The target was a type II toxin-antitoxin system VapC family toxin from Brucella.

Target sequence: MTTFVDTNILLCMSNPNEEHHQWAIDEFIKCKEAGPTVICDIVYSEFSVGMKNKSDVDTAISAFSVDRLPYTDDALFNAGKVFQIYRHKHKGQKTNVLPDFMIGAIASFHGIPLMTLNKKDYTKYFPALKIICPTK

Starting nanobody, numbered sequentially along the chain: EVQLVESGGGLVQTGDSLRLSCAASGSDIGKYLTAWFRQAPGKQRELVARVLFKDSTLYADFAKVRFTISRDTAKQTVYLQMSSLRPEDTAVYYCAVLEVNPVYWGQGTQVTVSS

Predicted complex (target, then binder):
């Protein structure tokens, strides 16, 4: 079973001082035993924000043994339609597709569970998406 | 300042064993992901093995049976036990500690496996 990994999981595993560090490590190990772990381009970009150079990003991704899952046009279209709902039904004020919609859309399109620290970002707009998150 | 020093490489024959060591100073390797990478001539650097919190280990497919990563947090040292060495294992082996900004690297130790 493949697991999609959110940016906050990579950051959390990388910093021993994070509140959920232990949970993230233990749960990531379980997911890796069950199958591949994957990230999308948006996660790569967001993870890069705090990194010194590209080679450090690539090293960390390799050391965590996460794979890259490319977007499809269907997943991208879904992200756009979720943003449309955000703007119209929920009166959202953002003018651009949010990174969370991009991440949720690719995971939802492939039917892959998403491991994240922040369930709230995804459950409203991706109700069928299986979320792996800490209970407390 | 984090410093990593690899040792234990050398010239060996097919089927031999080697143990690589990576002595760390300035870091607590028990708190961070530590890993061995290797780079053969003309190839990209690739993960060999890594160890995480609670000594959780993960290996590249080529290493899964023949190599063992371990660490001794009291000595601040990471090990790679290599057995049944093959010519395709010839590479410079690097130790890394992922404090994530930055990633720390050793200078590398050469392993050469002759037929």
């Amino acid at each position: 079973m493949t697991t999609f990994v959110d940016t906050n999981i990579l950051l959390c595993m990388s910093n021993p001082n994070e509140e959920h560090h232990q949970w993230a490590i233990d749960e990531f190990i379980k997911c890796k035993e069950a199958g591949p772990t994957v990230i999308c381009d948006i996660v790569y970009s967001e993870f890069s924000v705090g990194m010194k150079n590209k080679s450090d990003v690539d090293t960390a991704i390799s050391a965590f043994s996460v794979d890259r899952l490319p977007y499809t046009d269907d997943a991208l279209f879904n992200a756009g339609k979720v943003f449309q709902i955000y703007r119209h039904k929920h009166k959202g004020q953002k003018t651009n597709v949010l990174p969370d919609f991009m991440i949720g859309a690719i995971a939802s399109f492939h039917g892959i569970p998403l491991m994240t620290l922040n369930k709230k970002d995804y459950t409203k707009y991706f109700p069928a998406l299986k979320i792996i998150c800490p209970t407390k | 300042e984090v410093q990593l020093v690899e040792s234990g490489g050398g010239l060996v024959q097919t089927g031999d064993s080697l143990r690589l060591s990576c002595a760390a100073s300035g870091s607590d390797i028990g708190k961070y992901l530590t890993a061995w990478f290797r780079q053969a001539p003309g190839k990209q650097r690739e993960l060999v093995a890594r160890v995480l919190f609670k000594d959780s280990t993960l290996y590249a497919d080529f290493a899964k049976v023949r190599f063992t990563i371990s660490r001794d947090t009291a000595k601040q040292t990471v090990y790679l036990q290599m057995s049944s060495l093959r010519p395709e294992d010839t590479a410079v082996y690097y130790c890394a500690v992922l404090e994530v900004n930055p990633v720390y690297w050793g200078q590398g130790t050469q392993v050469t496996v002759s037929s």

All structures and binding outcomes described here were computed, not measured.

The first trial made N101->L in the binder's CDR3. The starting design could not be placed reliably on the target, so N101 had no assignable partners. Predicted binding after the mutation was worse than that of the parent sequence, meaning the best design so far. Placement remained uncertain, leaving no contacts to explain the result, and the mutation was dropped.

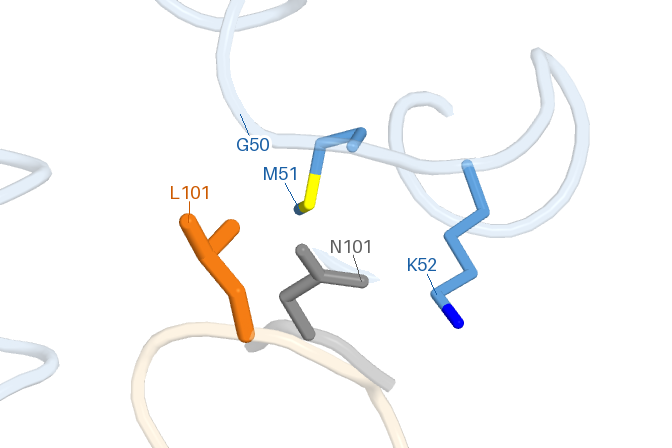
Binder N101->L near target G50, M51 and K52, with the old side chain gray, the new one orange and target residues blue. Throughout, dashed lines are the polar contacts of just the one model drawn; the text goes by what most predictions agree on, which may be fewer bonds.

Trial 2 paired L33->I in CDR1 with N101->H, again with no dependable contacts for the original residues. The change hurt predicted binding. This variant also lacked a trustworthy binding position, so the cause was unclear, and the starting design remained the parent sequence.

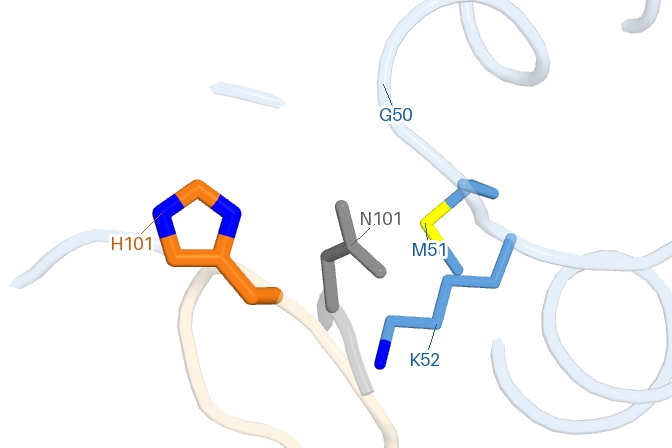
Binder N101->H near target G50, M51 and K52.

Trial 3 made F53->S in CDR2, replacing an aromatic residue whose partners were unknown. Relative to the parent sequence, the variant was predicted to bind better, and it was carried forward. The binder now had a credible position, with S53 just grazing target Q22 and I25. Since serine contributed so little contact, removing the phenyl ring may have let the loop settle against this helix.

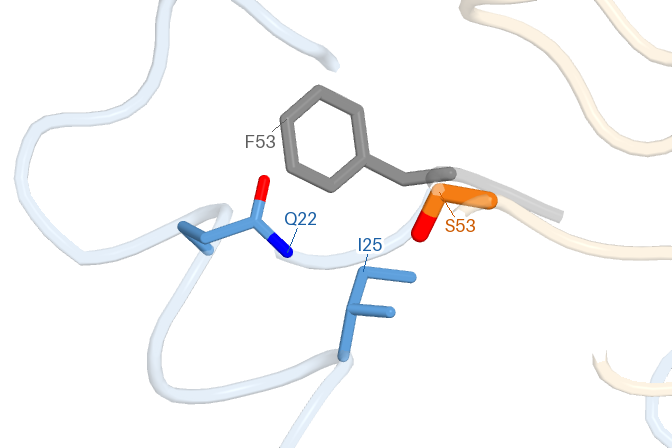
Binder F53->S beside target Q22 and I25.

Trial 4 made V103->F in CDR3, where valine rested against target D56 and T59. The model indicated a weaker interface, and valine stayed. Phenylalanine kept both partners and binder L98 moved from target A60 to F64, but binder F37 lost target S62 and binder L58 lost target K32. The large ring probably shifted how the binder sat.

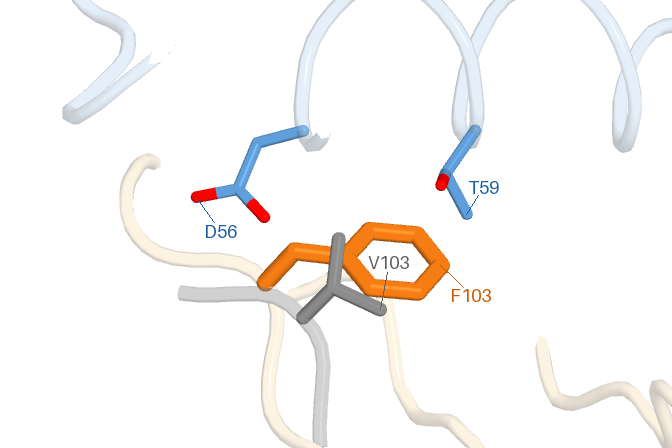
Binder V103->F with target D56 and T59.

Trial 5 combined L58->I in CDR2 with N101->L. Binder L58 lay against target K32 and S65, while N101 hydrogen-bonded to the backbone of target G50. Once both mutations were introduced, the nanobody became a far weaker binder in the prediction, and neither was kept. It could no longer be positioned reliably. Altered branching at 58, loss of the asparagine's hydrogen bond, or both could have been responsible.

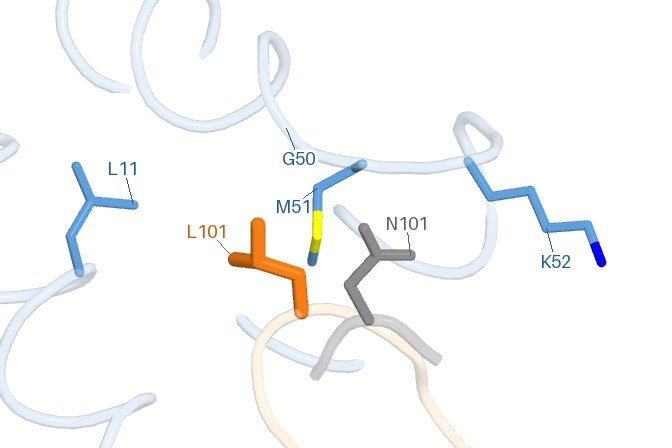
Binder N101->L near target L11, G50, M51 and K52.

Trial 6 made K31->L in CDR1 and P102->T in CDR3. The lysine leaned on target P16, and the proline only brushed target D56. Predicted binding was far better than that of the parent sequence, and both mutations were adopted. The new residues made the same contacts as the old, but elsewhere binder L52 reached target F28, binder L98 reached target F64, and binder V100 formed a backbone-to-backbone hydrogen bond with target S14. Removing proline may have freed CDR3 to adjust, and leucine may have suited the nonpolar ring of P16, but neither mutation was tested alone.

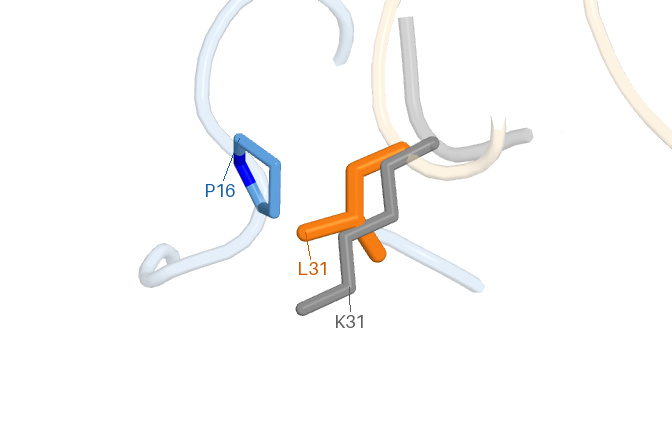
Binder K31->L beside target P16.

Trial 7 made V103->H, replacing the valine that touched target D56 and T59. The change hurt computed binding and was discarded. Histidine retained those neighbors, but the contacts just gained by binder L52, L98 and V100 disappeared, and L98 picked up target T59. As with phenylalanine, a rigid ring here seemed to disturb the wider fit.

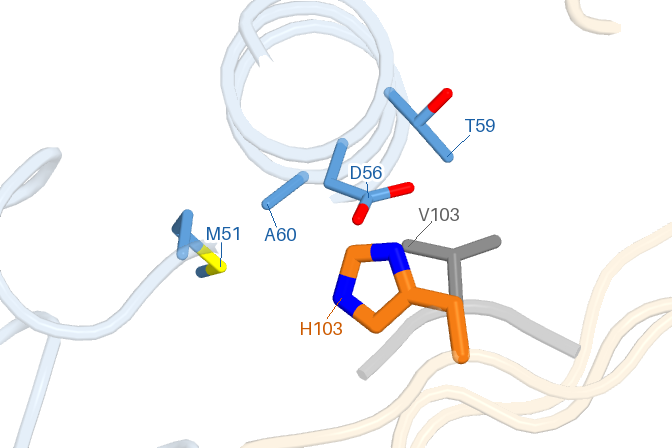
Binder V103->H among target M51, D56, T59 and A60.

Trial 8 made S53->R, where serine now skimmed target I25 and I29. The variant was expected to bind about as well as the parent sequence, so serine stayed. Arginine reached target H21 without evident benefit. Its tolerance suggested that the earlier difficulty with phenylalanine involved shape or hydrophobicity more than size alone.

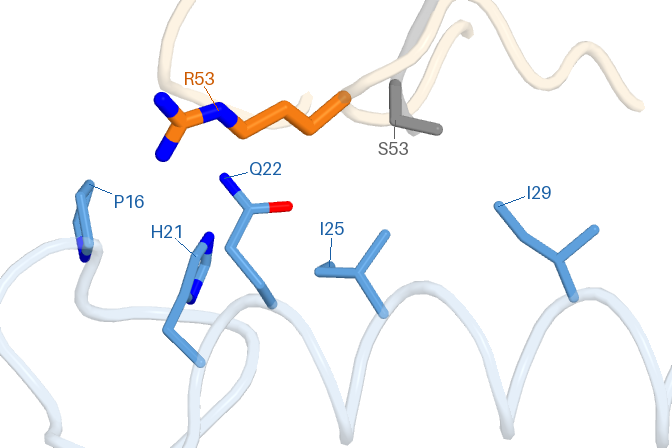
Binder S53->R with target P16, H21, Q22, I25 and I29.

Trial 9 made Y32->M and L33->I in CDR1. Binder Y32 sat against target P16, and L33 against target A63 and F64. According to the model, the pair greatly weakened the interface, and it was rejected. Methionine still met P16, but isoleucine lost A63. Binder L52 also came away from target F28 and F64, although binder L98 gained target S14. Loosening this hydrophobic cluster was a plausible cause, though it could not be assigned to one mutation.

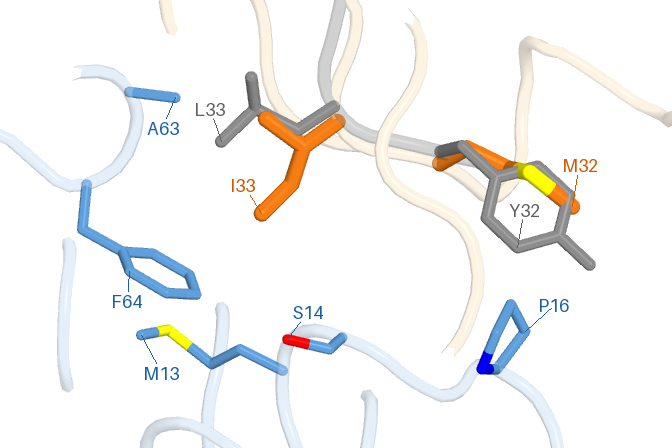
Binder L33->I and Y32->M with target M13, S14, P16, A63 and F64.

Trial 10 combined L58->F with N101->L. Binder L58 contacted target K32 and S65, while N101 touched target G50 and M51 and hydrogen-bonded to the G50 backbone. With these mutations the nanobody became a tighter predicted binder and the new parent sequence. F58 kept the same partners, and binder R50 gained a hydrogen bond to target S65. L101 gave up the backbone bond but nestled among target L11, F47, G50 and M51, a nonpolar patch that plausibly suited leucine. Because N101->L had fared poorly in trials 1 and 5, any benefit from it apparently depended on the surrounding sequence.

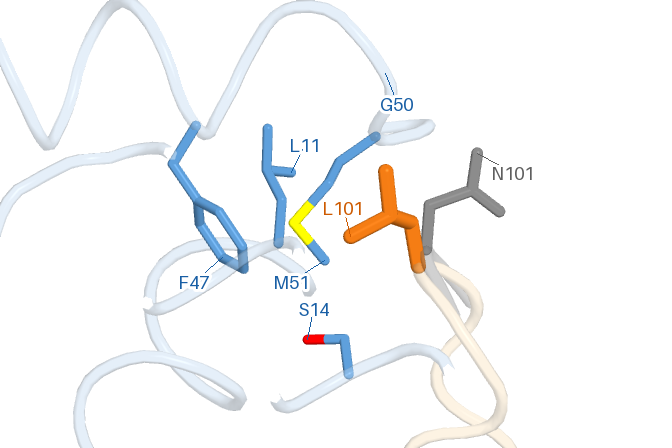
Binder N101->L with target L11, S14, F47, G50 and M51.

Trial 11 made R50->M and F58->S in CDR2. The arginine lay on target A63 and hydrogen-bonded to its backbone and to target S65, while the phenylalanine covered target K32 and S65. Modelled binding was worse than that of the parent sequence, which was retained. Methionine made neither hydrogen bond and only grazed target F28, I29 and A63, and serine kept only K32. Binder L52 slid from target F28 and F64 to I25 and I29. Lost polar anchoring and reduced packing probably both mattered.

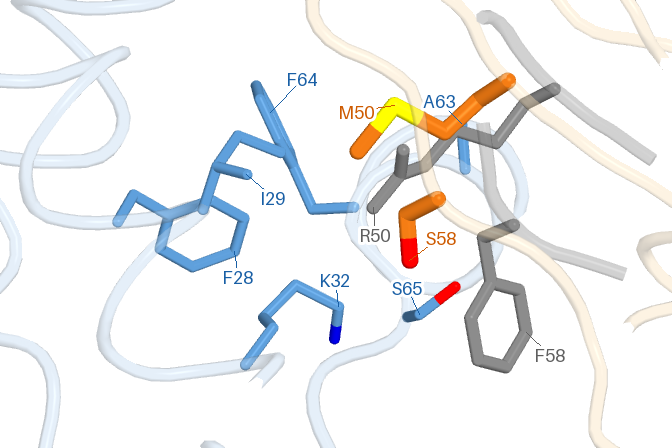
Binder R50->M and F58->S with target F28, I29, K32, A63, F64 and S65.

Trial 12 made Y32->N and L101->K. The tyrosine touched target P16, and the leucine occupied the patch of target L11, F47, G50 and M51. The change was predicted to hurt binding and was not kept. Asparagine scarcely reached target S14 and P16. Lysine still lay along L11 and M51 and hydrogen-bonded to the backbones of target F47 and V49, but those bonds may not have repaid the cost of placing a charge in nonpolar surroundings.

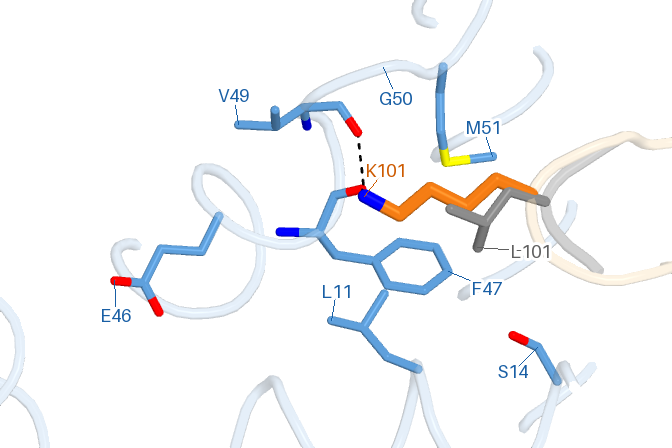
Binder L101->K with target L11, F47, V49, G50 and M51.

Trial 13 made Y32->F and F58->Y, at rings contacting target P16 and target K32 and S65, respectively. Relative to the parent sequence, predicted binding was about the same, and neither mutation was adopted. Both rings kept their partners, suggesting that a hydroxyl mattered little at either site.

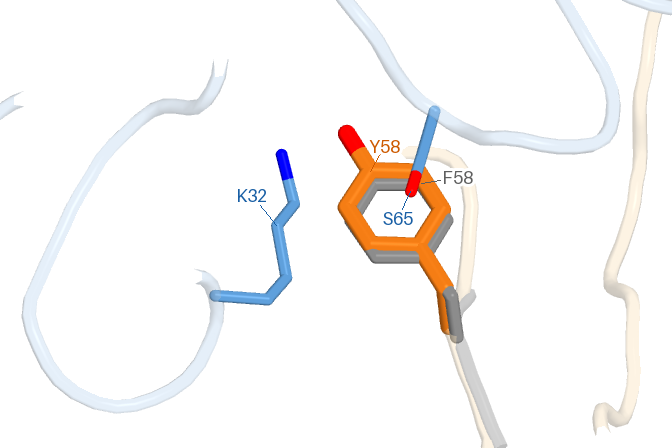
Binder F58->Y beside target K32 and S65.

Trial 14 made L101->M and V103->I, replacing the leucine in the target's nonpolar patch and the valine on target D56 and T59. The model rated the interface about as strong as before, so the parent sequence stood. Methionine preserved leucine's contacts, and isoleucine added target M51 and A60. Losses elsewhere, including binder F37 with target S62 and binder L52 with target F64, may have offset the additions.

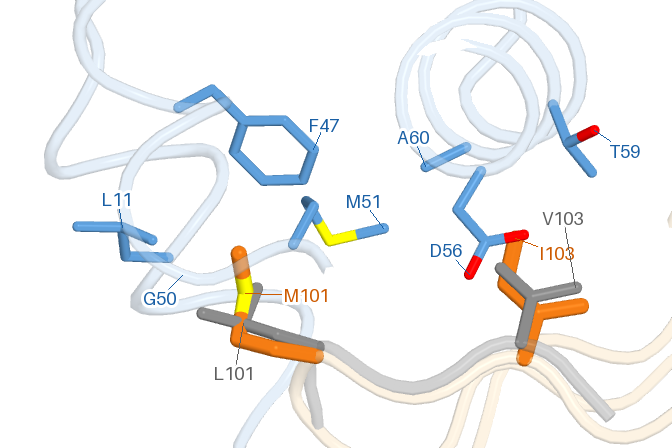
Binder L101->M and V103->I with target L11, F47, G50, M51, D56, T59 and A60.

Trial 15 made S53->G and V103->T. Serine lightly touched target H21 and I25, and valine rested on target D56 and T59. The nanobody became neither a tighter nor a weaker predicted binder, and the pair was set aside. Glycine only brushed I25, threonine only brushed D56 and T59, and binder K54 lost its salt bridge to target D26. The thinner contacts did not explain the unchanged outcome.

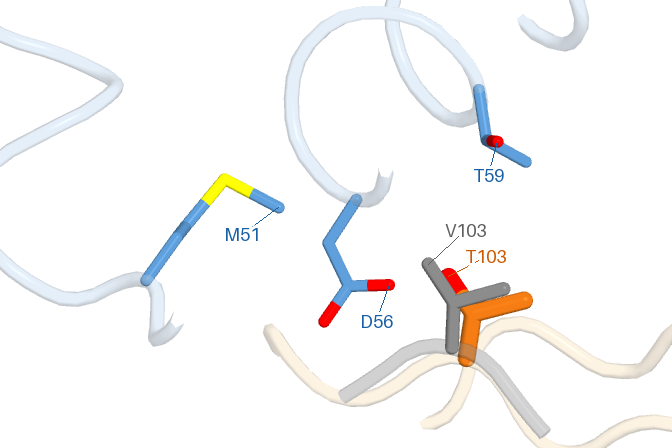
Binder V103->T near target M51, D56 and T59.

Trial 16 made L33->Y and L101->R, replacing the leucines on target A63 and F64 and in the patch around target F47. Predicted binding was far worse than that of the parent sequence, and both leucines stayed. Tyrosine kept its partners, but binder L52 lost target F28 and F64, and binder L47 moved from target A63 to S62. Arginine touched target L11 and M51 and hydrogen-bonded to the target V49 backbone, but lost F47 and G50. Crowding at 33 and a poorly accommodated charge at 101 were likely contributors.

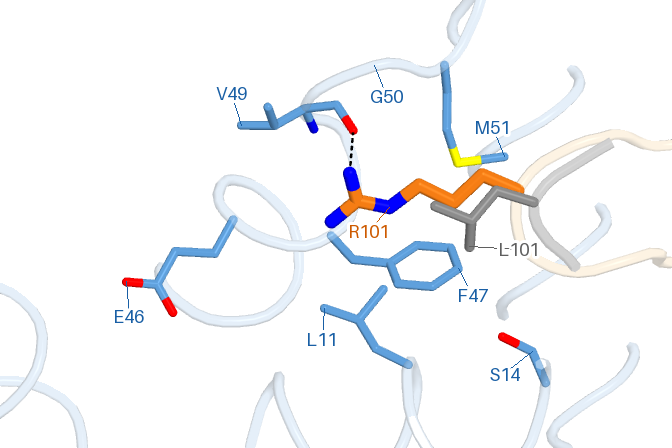
Binder L101->R with target L11, F47, V49, G50 and M51.

Trial 17 paired L33->Y with L101->Q, starting from the same leucine contacts. The change hurt modelled binding and was dropped. Glutamine preserved all of leucine's partners and added a hydrogen bond to the target F47 backbone, yet binder L47 and L52 lost the same contacts as in trial 16. That repetition pointed to the shared tyrosine, while the smaller penalty suggested that neutral glutamine suited the patch better than arginine.

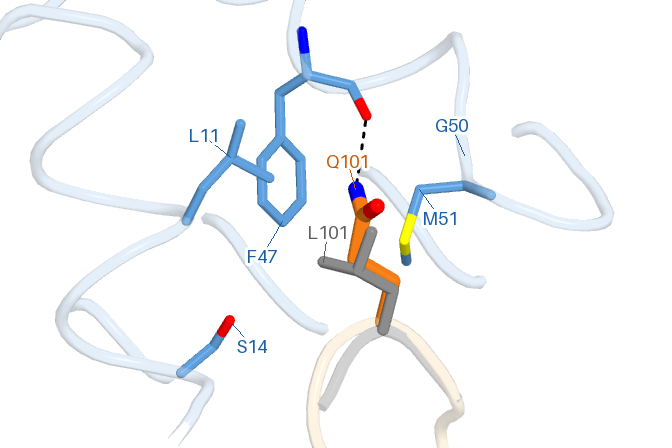
Binder L101->Q with target L11, S14, F47, G50 and M51.

The best design overall came from trial 10. It carried K31->L, F53->S, L58->F, N101->L and P102->T, had a confidently modelled interface, and was predicted to bind far better than the start.

Final sequence: EVQLVESGGGLVQTGDSLRLSCAASGSDIGLYLTAWFRQAPGKQRELVARVLSKDSTFYADFAKVRFTISRDTAKQTVYLQMSSLRPEDTAVYYCAVLEVLTVYWGQGTQVTVSS

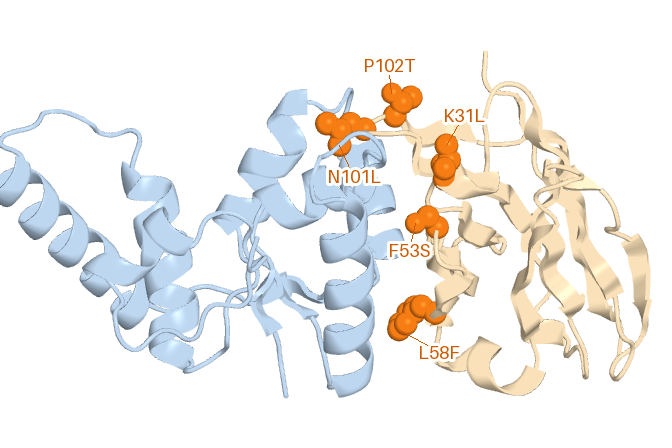
The final complex, with the target pale blue, the binder pale orange and side chains that differ from the start as orange spheres.

The predictions favored a binder that covered two nonpolar areas of this target. Binder L33, L52 and L98 gathered around target F64 and its neighbors F28, A60 and A63, while leucine or methionine at binder 101 met target L11, F47, G50 and M51. Polar links accompanied this packing, from binder R50 to target A63 and S65, and from the binder V100 backbone to target S14. Binder framework residues F37, L47 and W105 added contacts along the target helix from T59 to A63, whereas the salt bridge from binder K54 appeared dispensable.

The favored binders also had phenylalanine or tyrosine at 32 and 58, L31 together with T102, and a compact, beta-branched residue at 103. Position 53 accepted serine, glycine or arginine. The predictions argued against phenylalanine at 53 and rings at 103. On the less direct evidence of paired mutations, they also disfavored positive charge at 101, isoleucine or tyrosine at 33, and giving up R50 or the rings at 32 and 58.